The binder covers a mostly helical surface of an anti-anti-sigma regulatory factor from Hahella, along with parts of the neighbouring loops. It is a nanobody (VHH), and its residues are numbered sequentially along the chain, as are the target's. All structures and binding effects described here are computed predictions and should not be taken as laboratory measurements.

Target sequence: MSIDSQHDPEQNRLTLNGELTIYCAAEAKAPLLEHKDIDIDLSQLTELDGAGLQLLILAKRDRGARLVNASEAVNKVFSLTGLADMLE

Starting nanobody: QVQLQESGGGLVQAGGSLRLSCTYSGQTFSLFSMGWFRQAPGKERETVATILLIIDKPQYADAVKGRFTISRDNAKDTVYLEMNSLKPEDTAVYYCASQRLSQPIGEYTNWGQGTQVTVSS

The predicted pose of the binder on its target:
Amino acid sequence: MSIDSQHDPEQNRLTLNGELTIYCAAEAKAPLLEHKDIDIDLSQLTELDGAGLQLLILAKRDRGARLVNASEAVNKVFSLTGLADMLE
Amino acid sequence: QVQLQESGGGLVQAGGSLRLSCTYSGQTFSLFSMGWFRQAPGKERETVATILLIIDKPQYADAVKGRFTISRDNAKDTVYLEMNSLKPEDTAVYYCASQRLSQPIGEYTNWGQGTQVTVSS
Repeated sequence: MSIDSQHDPEQNRLTLNGELTIYCAAEAKAPLLEHKDIDIDLSQLTELDGAGLQLLILAKRDRGARLVNASEAVNKVFSLTGLADMLE
Repeated sequence: QVQLQESGGGLVQAGGSLRLSCTYSGQTFSLFSMGWFRQAPGKERETVATILLIIDKPQYADAVKGRFTISRDNAKDTVYLEMNSLKPEDTAVYYCASQRLSQPIGEYTNWGQGTQVTVSS
């Protein structure tokens, strides 16, 4: 599996594990967008492409998500695209 | 495949202005980012400005901030580079390029033919 998600309702947190890319984006959309005002923990993401980035932007913009604990791979993508200010 | 066509280059005096256009066509549904790049003789090609298409967010090289503006007209499938306060060091061939969603971020793999901009002192 290239992406897995784990929801902790007590912490209001969704933890993503693996690769958030074009190959899994359709399956990742529902878990990423079904919660409102959730913390999305990015510490276990190992790869993020443009499709994955668009999902995270939508979760933040449309659902009020906070993007927390960005891994090195995630920080690189947000830096390259000029979006570092979207990370908590 | 996405096809890119630049226009609007030419000769202009220092302090002048030009607007470059890049029309894109073909399989455009997968586009993630577009940008303007330039290459002067004997130099490496460098980034001038890019625009992230989902939110129309621009980025600029330090050398052009405050003088150049990248924008998009989605109805016309066109990206523009408005260049003001032009300097002789802006002289270069300017290229439009695009990046698809499936490409590594920062890799522009689809390029136009280039348009010459010459700024005389």

At the outset, the binder's F32 in CDR1 rests against the target's G50, L53, Q54 and T81. CDR2 meets target residues Q54, L80, T81 and L83, while CDR3 reaches I22, D49, G50, A51, Q54, V77 and T81. Each candidate is made from the best design so far, called the template, and compared with it.

The first candidate combines Q59E in CDR2 with S102Y in CDR3. The binder's Q59 forms a hydrogen bond to the backbone of target L80 and lies against T81, while S102 touches target I22. The pair scores below the template. Y102 still meets I22, but E59 only grazes T81 and G82, and the hydrogen bond is gone. Glutamate lacks the amide hydrogens that glutamine can offer a backbone carbonyl, which may explain the loss, although the two replacements cannot be judged separately.

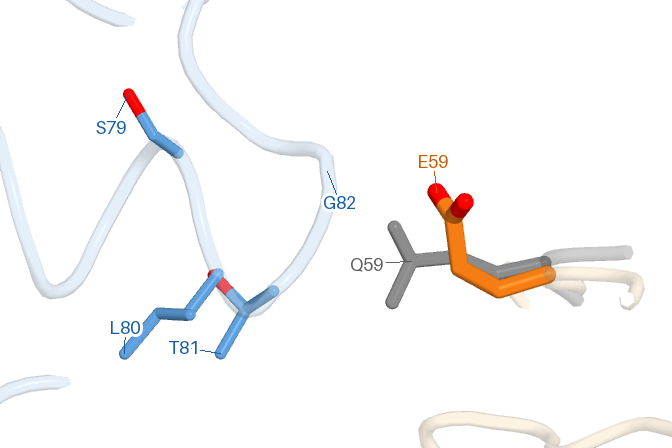
Q59E beside target residues L80, T81 and G82, with the old side chain in gray, the new one in orange and the target in blue. Each close-up shows one of several predicted models, with close polar atoms joined by dashes; the description keeps to bonds found in a majority of the models.

K57Y replaces a CDR2 lysine that lies against the target's L83. This candidate scores far below the template, and no reliable binding pose is predicted. An aromatic ring is a reasonable partner for leucine, so the contacts do not explain the result.

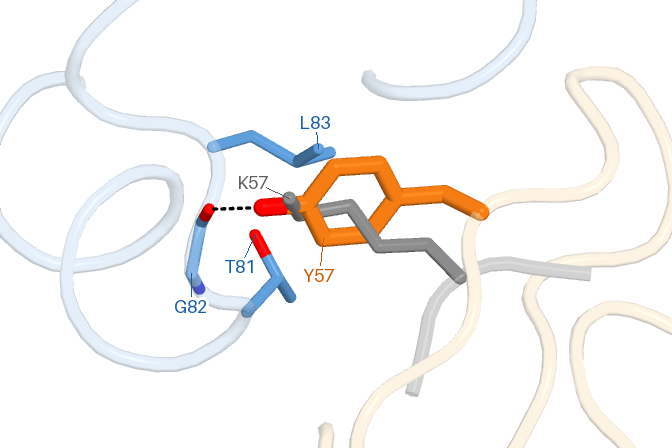
K57Y near target residues T81, G82 and L83.

In CDR3, I105Q changes an isoleucine that sits against target D49, V77 and T81. The result is a score far below the template's, with no dependable placement of the binder. A polar amide is probably a poor substitute for a branched hydrocarbon beside the methyl groups of valine and threonine.

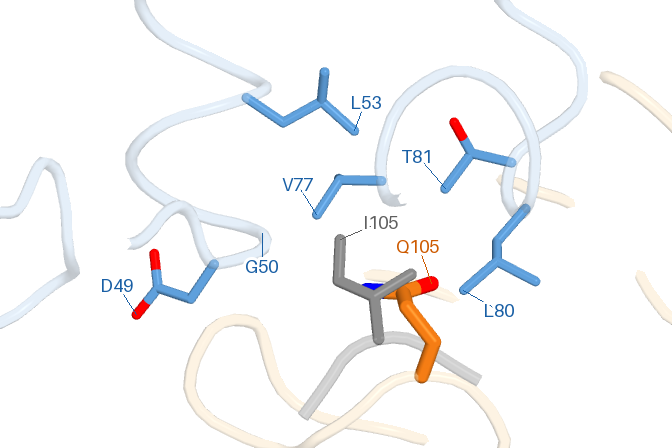
I105Q with target residues D49, V77 and T81.

I105E puts a carboxylate at the same position, again in place of the contacts with D49, V77 and T81. It too scores far below the template, and its pose is uncertain. Burying a charge against V77 would be costly, and the acidic D49 may add repulsion.

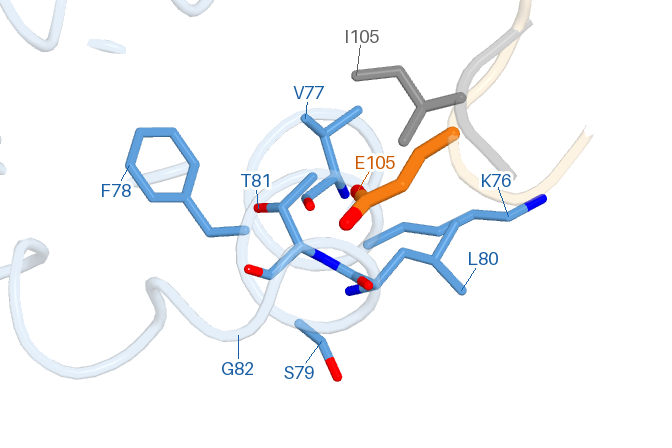
I105E laid onto the template's pose, near target residues V77, L80 and T81.

S102G removes the small CDR3 side chain that touches the target's I22. This candidate scores above the template and takes its place. G102 only brushes I22 and D49, so added contact at this position is an unlikely cause. Glycine allows backbone angles that other residues disfavor, and it may let the loop settle more comfortably around the neighbouring L101.

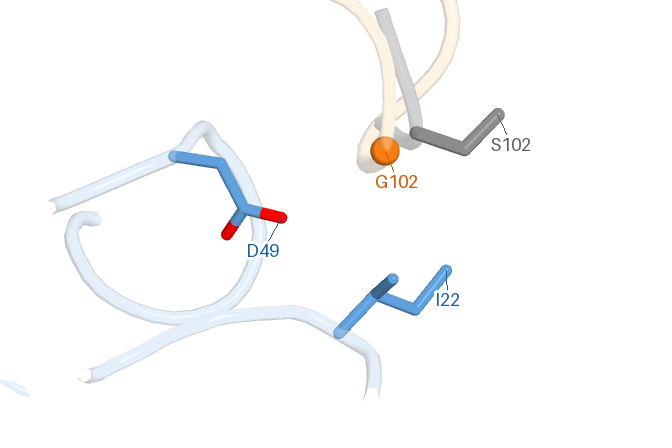
S102G beside target residues I22 and D49.

On the G102 template, F32W is paired with K57Y. The binder's F32 lies against target G50, L53, Q54 and T81, and K57 against L83. Together the replacements score above the template, and both are carried forward. W32 covers G50 and T81 and makes a hydrogen bond involving the backbone with target Q54, while Y57 reaches M86 as well as L83.

The rest of CDR2 adjusts too. The binder's L52 moves from L83 to Q54, and I54 and I55 gain backbone-mediated hydrogen bonds with Q54. Meanwhile I54 loses contact with target L58, and Q59 loses its bond to L80. The larger rings may seat the binder a little differently. Since K57Y alone fared badly, its effect seems to depend on context, but that context now includes both W32 and G102, and no single replacement can take the credit.

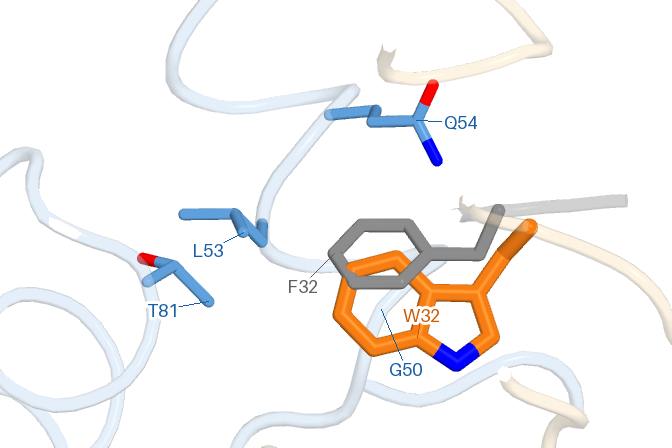
F32W among target residues G50, L53, Q54 and T81.

The next candidate, L101R, alters a CDR3 leucine that now rests on target I22, D49, G50 and A51. Its score falls far below the template's, and the prediction offers no trustworthy pose. Arginine could in principle pair with D49, but isoleucine, glycine and alanine present a largely nonpolar surface that probably suits leucine better than a long, charged side chain.

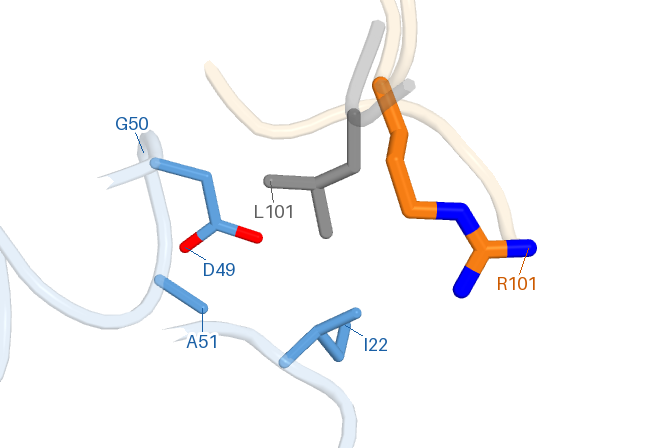
L101R with target residues I22, D49, G50 and A51.

I105Q returns on the current template, where the isoleucine touches target D49, V77 and L80. Once more it scores far below the template, without a reliable pose. The same result in two backgrounds suggests that the preference belongs to this local patch of the target.

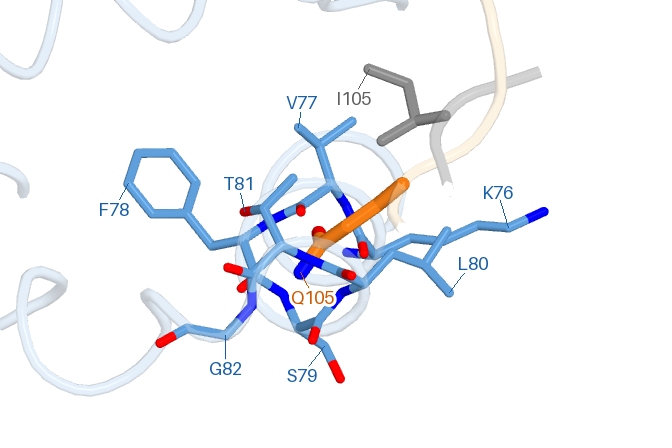
I105Q laid onto the template's pose, near target residues V77, L80 and T81.

With I105T, the residue facing D49, V77 and L80 keeps its branched shape but becomes smaller and gains a hydroxyl group. The candidate scores far below the template, and the binder cannot be placed with confidence. Branching alone is evidently not enough. The site probably needs isoleucine's nonpolar bulk as well.

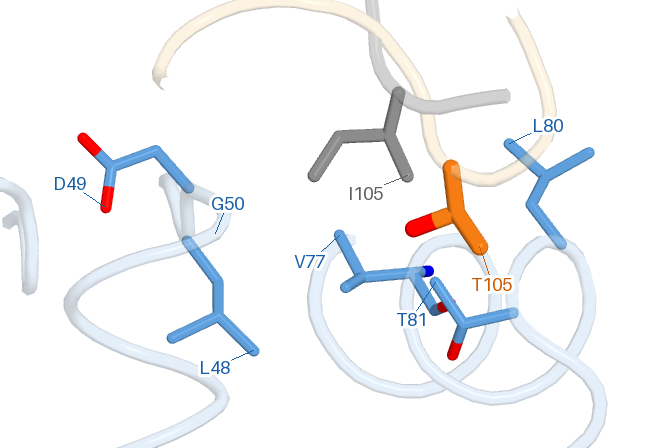
I105T laid onto the template's pose, with target residues D49, V77 and L80.

L53Q in CDR2 comes together with L101W in CDR3. The binder's L53 makes only glancing contact with target Q54, whereas L101 covers I22, D49, G50 and A51. This combination scores far below the template and yields no convincing pose. Tryptophan may be too large for the space at 101, or glutamine may disturb CDR2, and the pair does not reveal which.

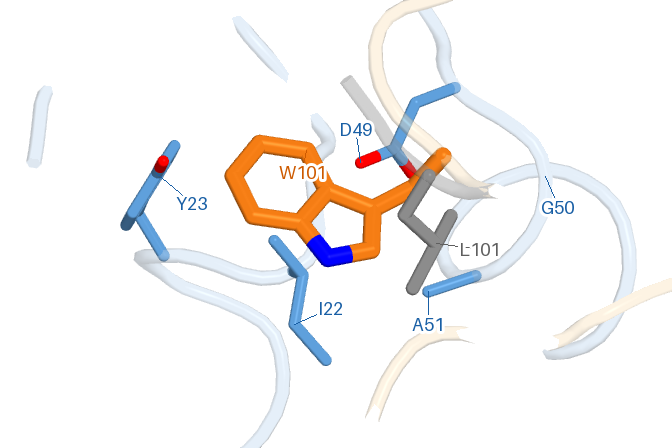
L101W laid onto the template's pose, with target residues I22, D49, G50 and A51.

Another candidate introduces two arginines, I55R and L101R. The binder's I55 lies against target Q54 and I57 and makes backbone-mediated hydrogen bonds with Q54 and R61, while L101 occupies its patch by I22 and A51. The score is far below the template's, again with no dependable pose. An arginine at 55 might be repelled by R61, but L101R gave a similar result alone, so little can be concluded about position 55.

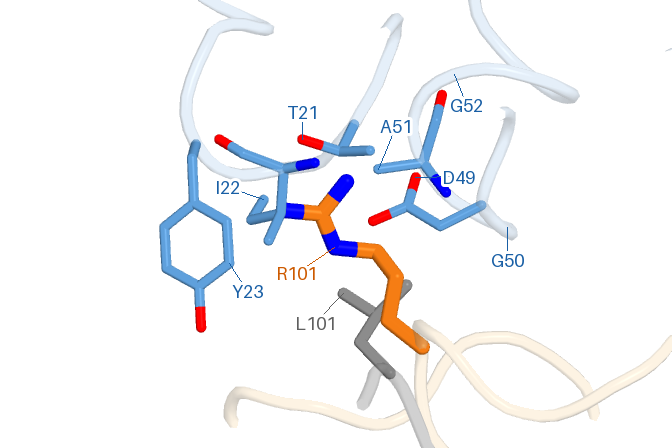
L101R laid onto the template's pose, near target residues I22, D49, G50 and A51.

I54R and L101D place opposite charges in CDR2 and CDR3. The binder's I54 touches the target's Q54 and shares a backbone-mediated hydrogen bond with it, and L101 rests on I22, D49, G50 and A51. The candidate scores below the template. R54 preserves both interactions with Q54, but D101 gives up the leucine's packing and brings a negative charge close to D49. Elsewhere, I55 loses its hydrogen bond with Q54, and I105 loses contact with L80. Lost packing and repulsion at 101 are the likelier causes, though neither replacement is tested alone.

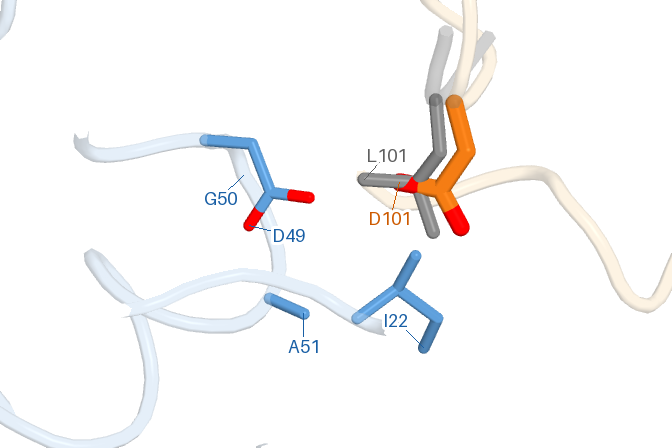
L101D beside target residues I22, D49, G50 and A51.

I105R offers a positive charge where isoleucine meets target D49, V77 and L80. It scores far below the template, leaving the pose unresolved. Any attraction to D49 apparently fails to compensate. Glutamine, glutamate, threonine and arginine have all fared alike here, which points to the loss of hydrophobic packing as the shared problem.

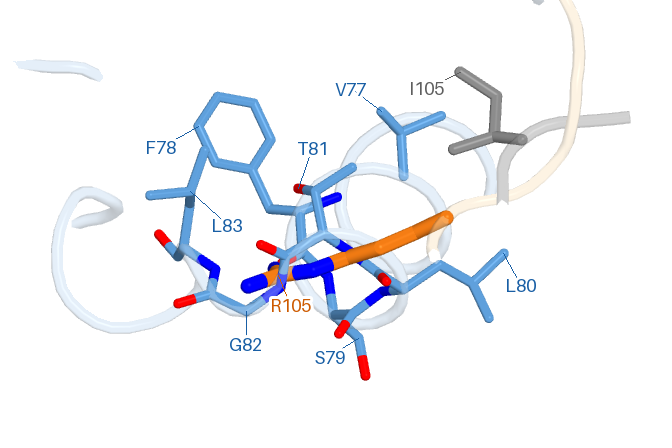
I105R laid onto the template's pose, near target residues V77, L80 and T81.

I54D changes only the CDR2 isoleucine that touches target Q54 and bonds with it through the backbone. This replacement scores above the template and is kept. D54 retains both interactions and adds a further hydrogen bond to Q54. A carboxylate is a good acceptor for a glutamine amide, and this pairing plausibly accounts for the gain. The improvement comes even though the binder's W32 loses its own bond with Q54 and its contact with T81.

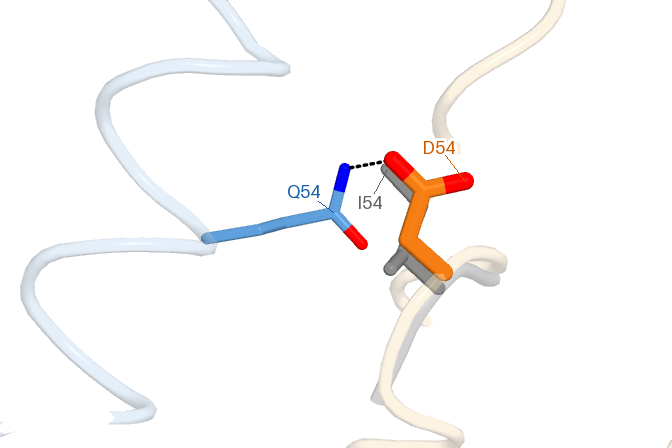
I54D beside the target's Q54.

R100D and Q103G replace two CDR3 residues that have no consistent contact with the target. The candidate scores about level with the template, which remains unchanged. Neither new residue engages the target steadily, while W32 gains contact with target L53 and Y57 loses contact with L83. The two positions probably contribute little directly, although opposing effects could cancel.

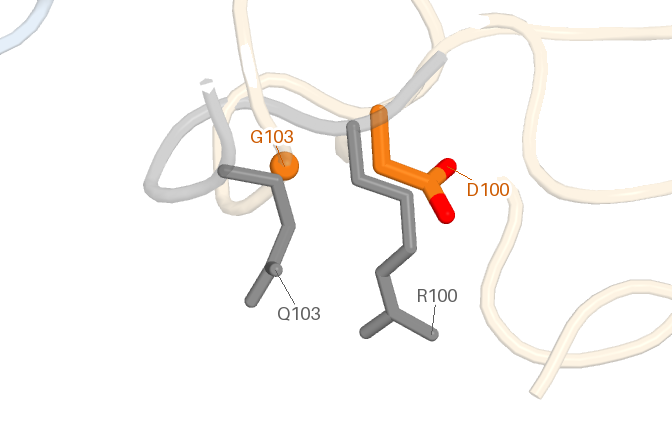
R100D and Q103G, with no target residue close enough to be drawn.

G102S restores the original serine at a position where glycine now makes no steady contact with the target. The score drops far below the template's, and no reliable pose is found. Direct contacts cannot explain so large an effect. Together with the earlier gain from S102G, it suggests that glycine supports the shape of CDR3, perhaps more so in this design than in the starting one.

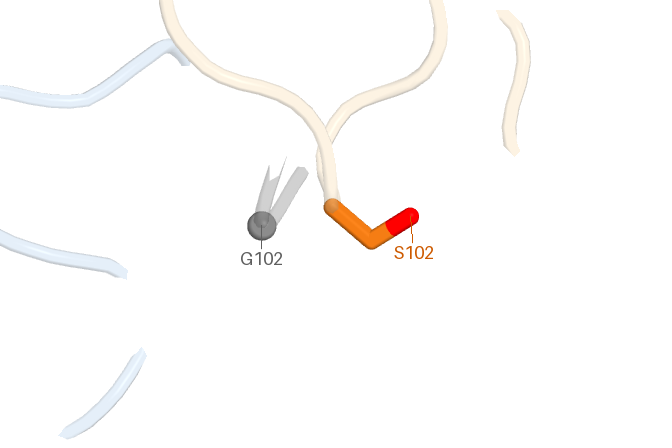
G102S, with no target residue close enough to be drawn.

The best design overall carries F32W, I54D, K57Y and S102G. It scores far above the starting nanobody, and its interface is predicted with confidence.

Final nanobody: QVQLQESGGGLVQAGGSLRLSCTYSGQTFSLWSMGWFRQAPGKERETVATILLDIDYPQYADAVKGRFTISRDNAKDTVYLEMNSLKPEDTAVYYCASQRLGQPIGEYTNWGQGTQVTVSS

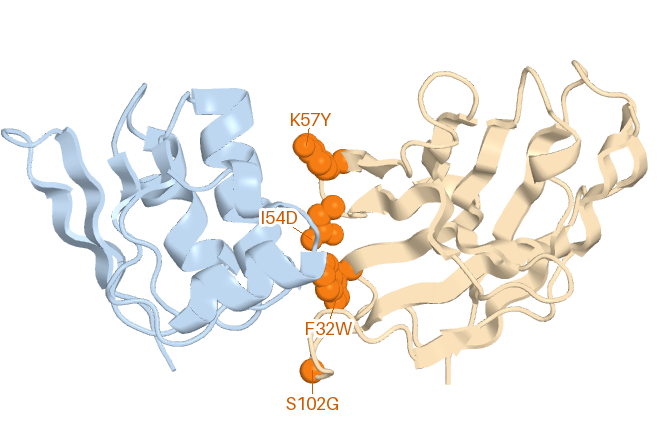
The final complex, with the target in pale blue, the binder in pale orange and the side chains that differ from the start as orange spheres.

For this target, the predictions favor aliphatic side chains at two CDR3 positions: leucine at 101 over the target's I22, D49, G50 and A51, and isoleucine at 105 against D49, V77 and L80. They also favor glycine at 102, probably for the shape it gives the loop. In CDR2, the target's Q54 is the main polar partner. It is served by aspartate at binder position 54, supported by L52 and by I55, which also reaches target I57, L58 and R61. The aromatic W32 over G50 and Y57 against I57, L83 and M86 are favored as a pair, and the binder's Q59 ends up bonded to the backbone of T81 and resting on L83.

The predictions argue against polar or charged residues at 105 and against charges at 101, even a positive one that might seem to complement D49. They also disfavor serine at 102 and tyrosine at 57 as a lone change to the starting design. Tryptophan at 101 and glutamate at 59 deserve caution, though each was seen only alongside another replacement.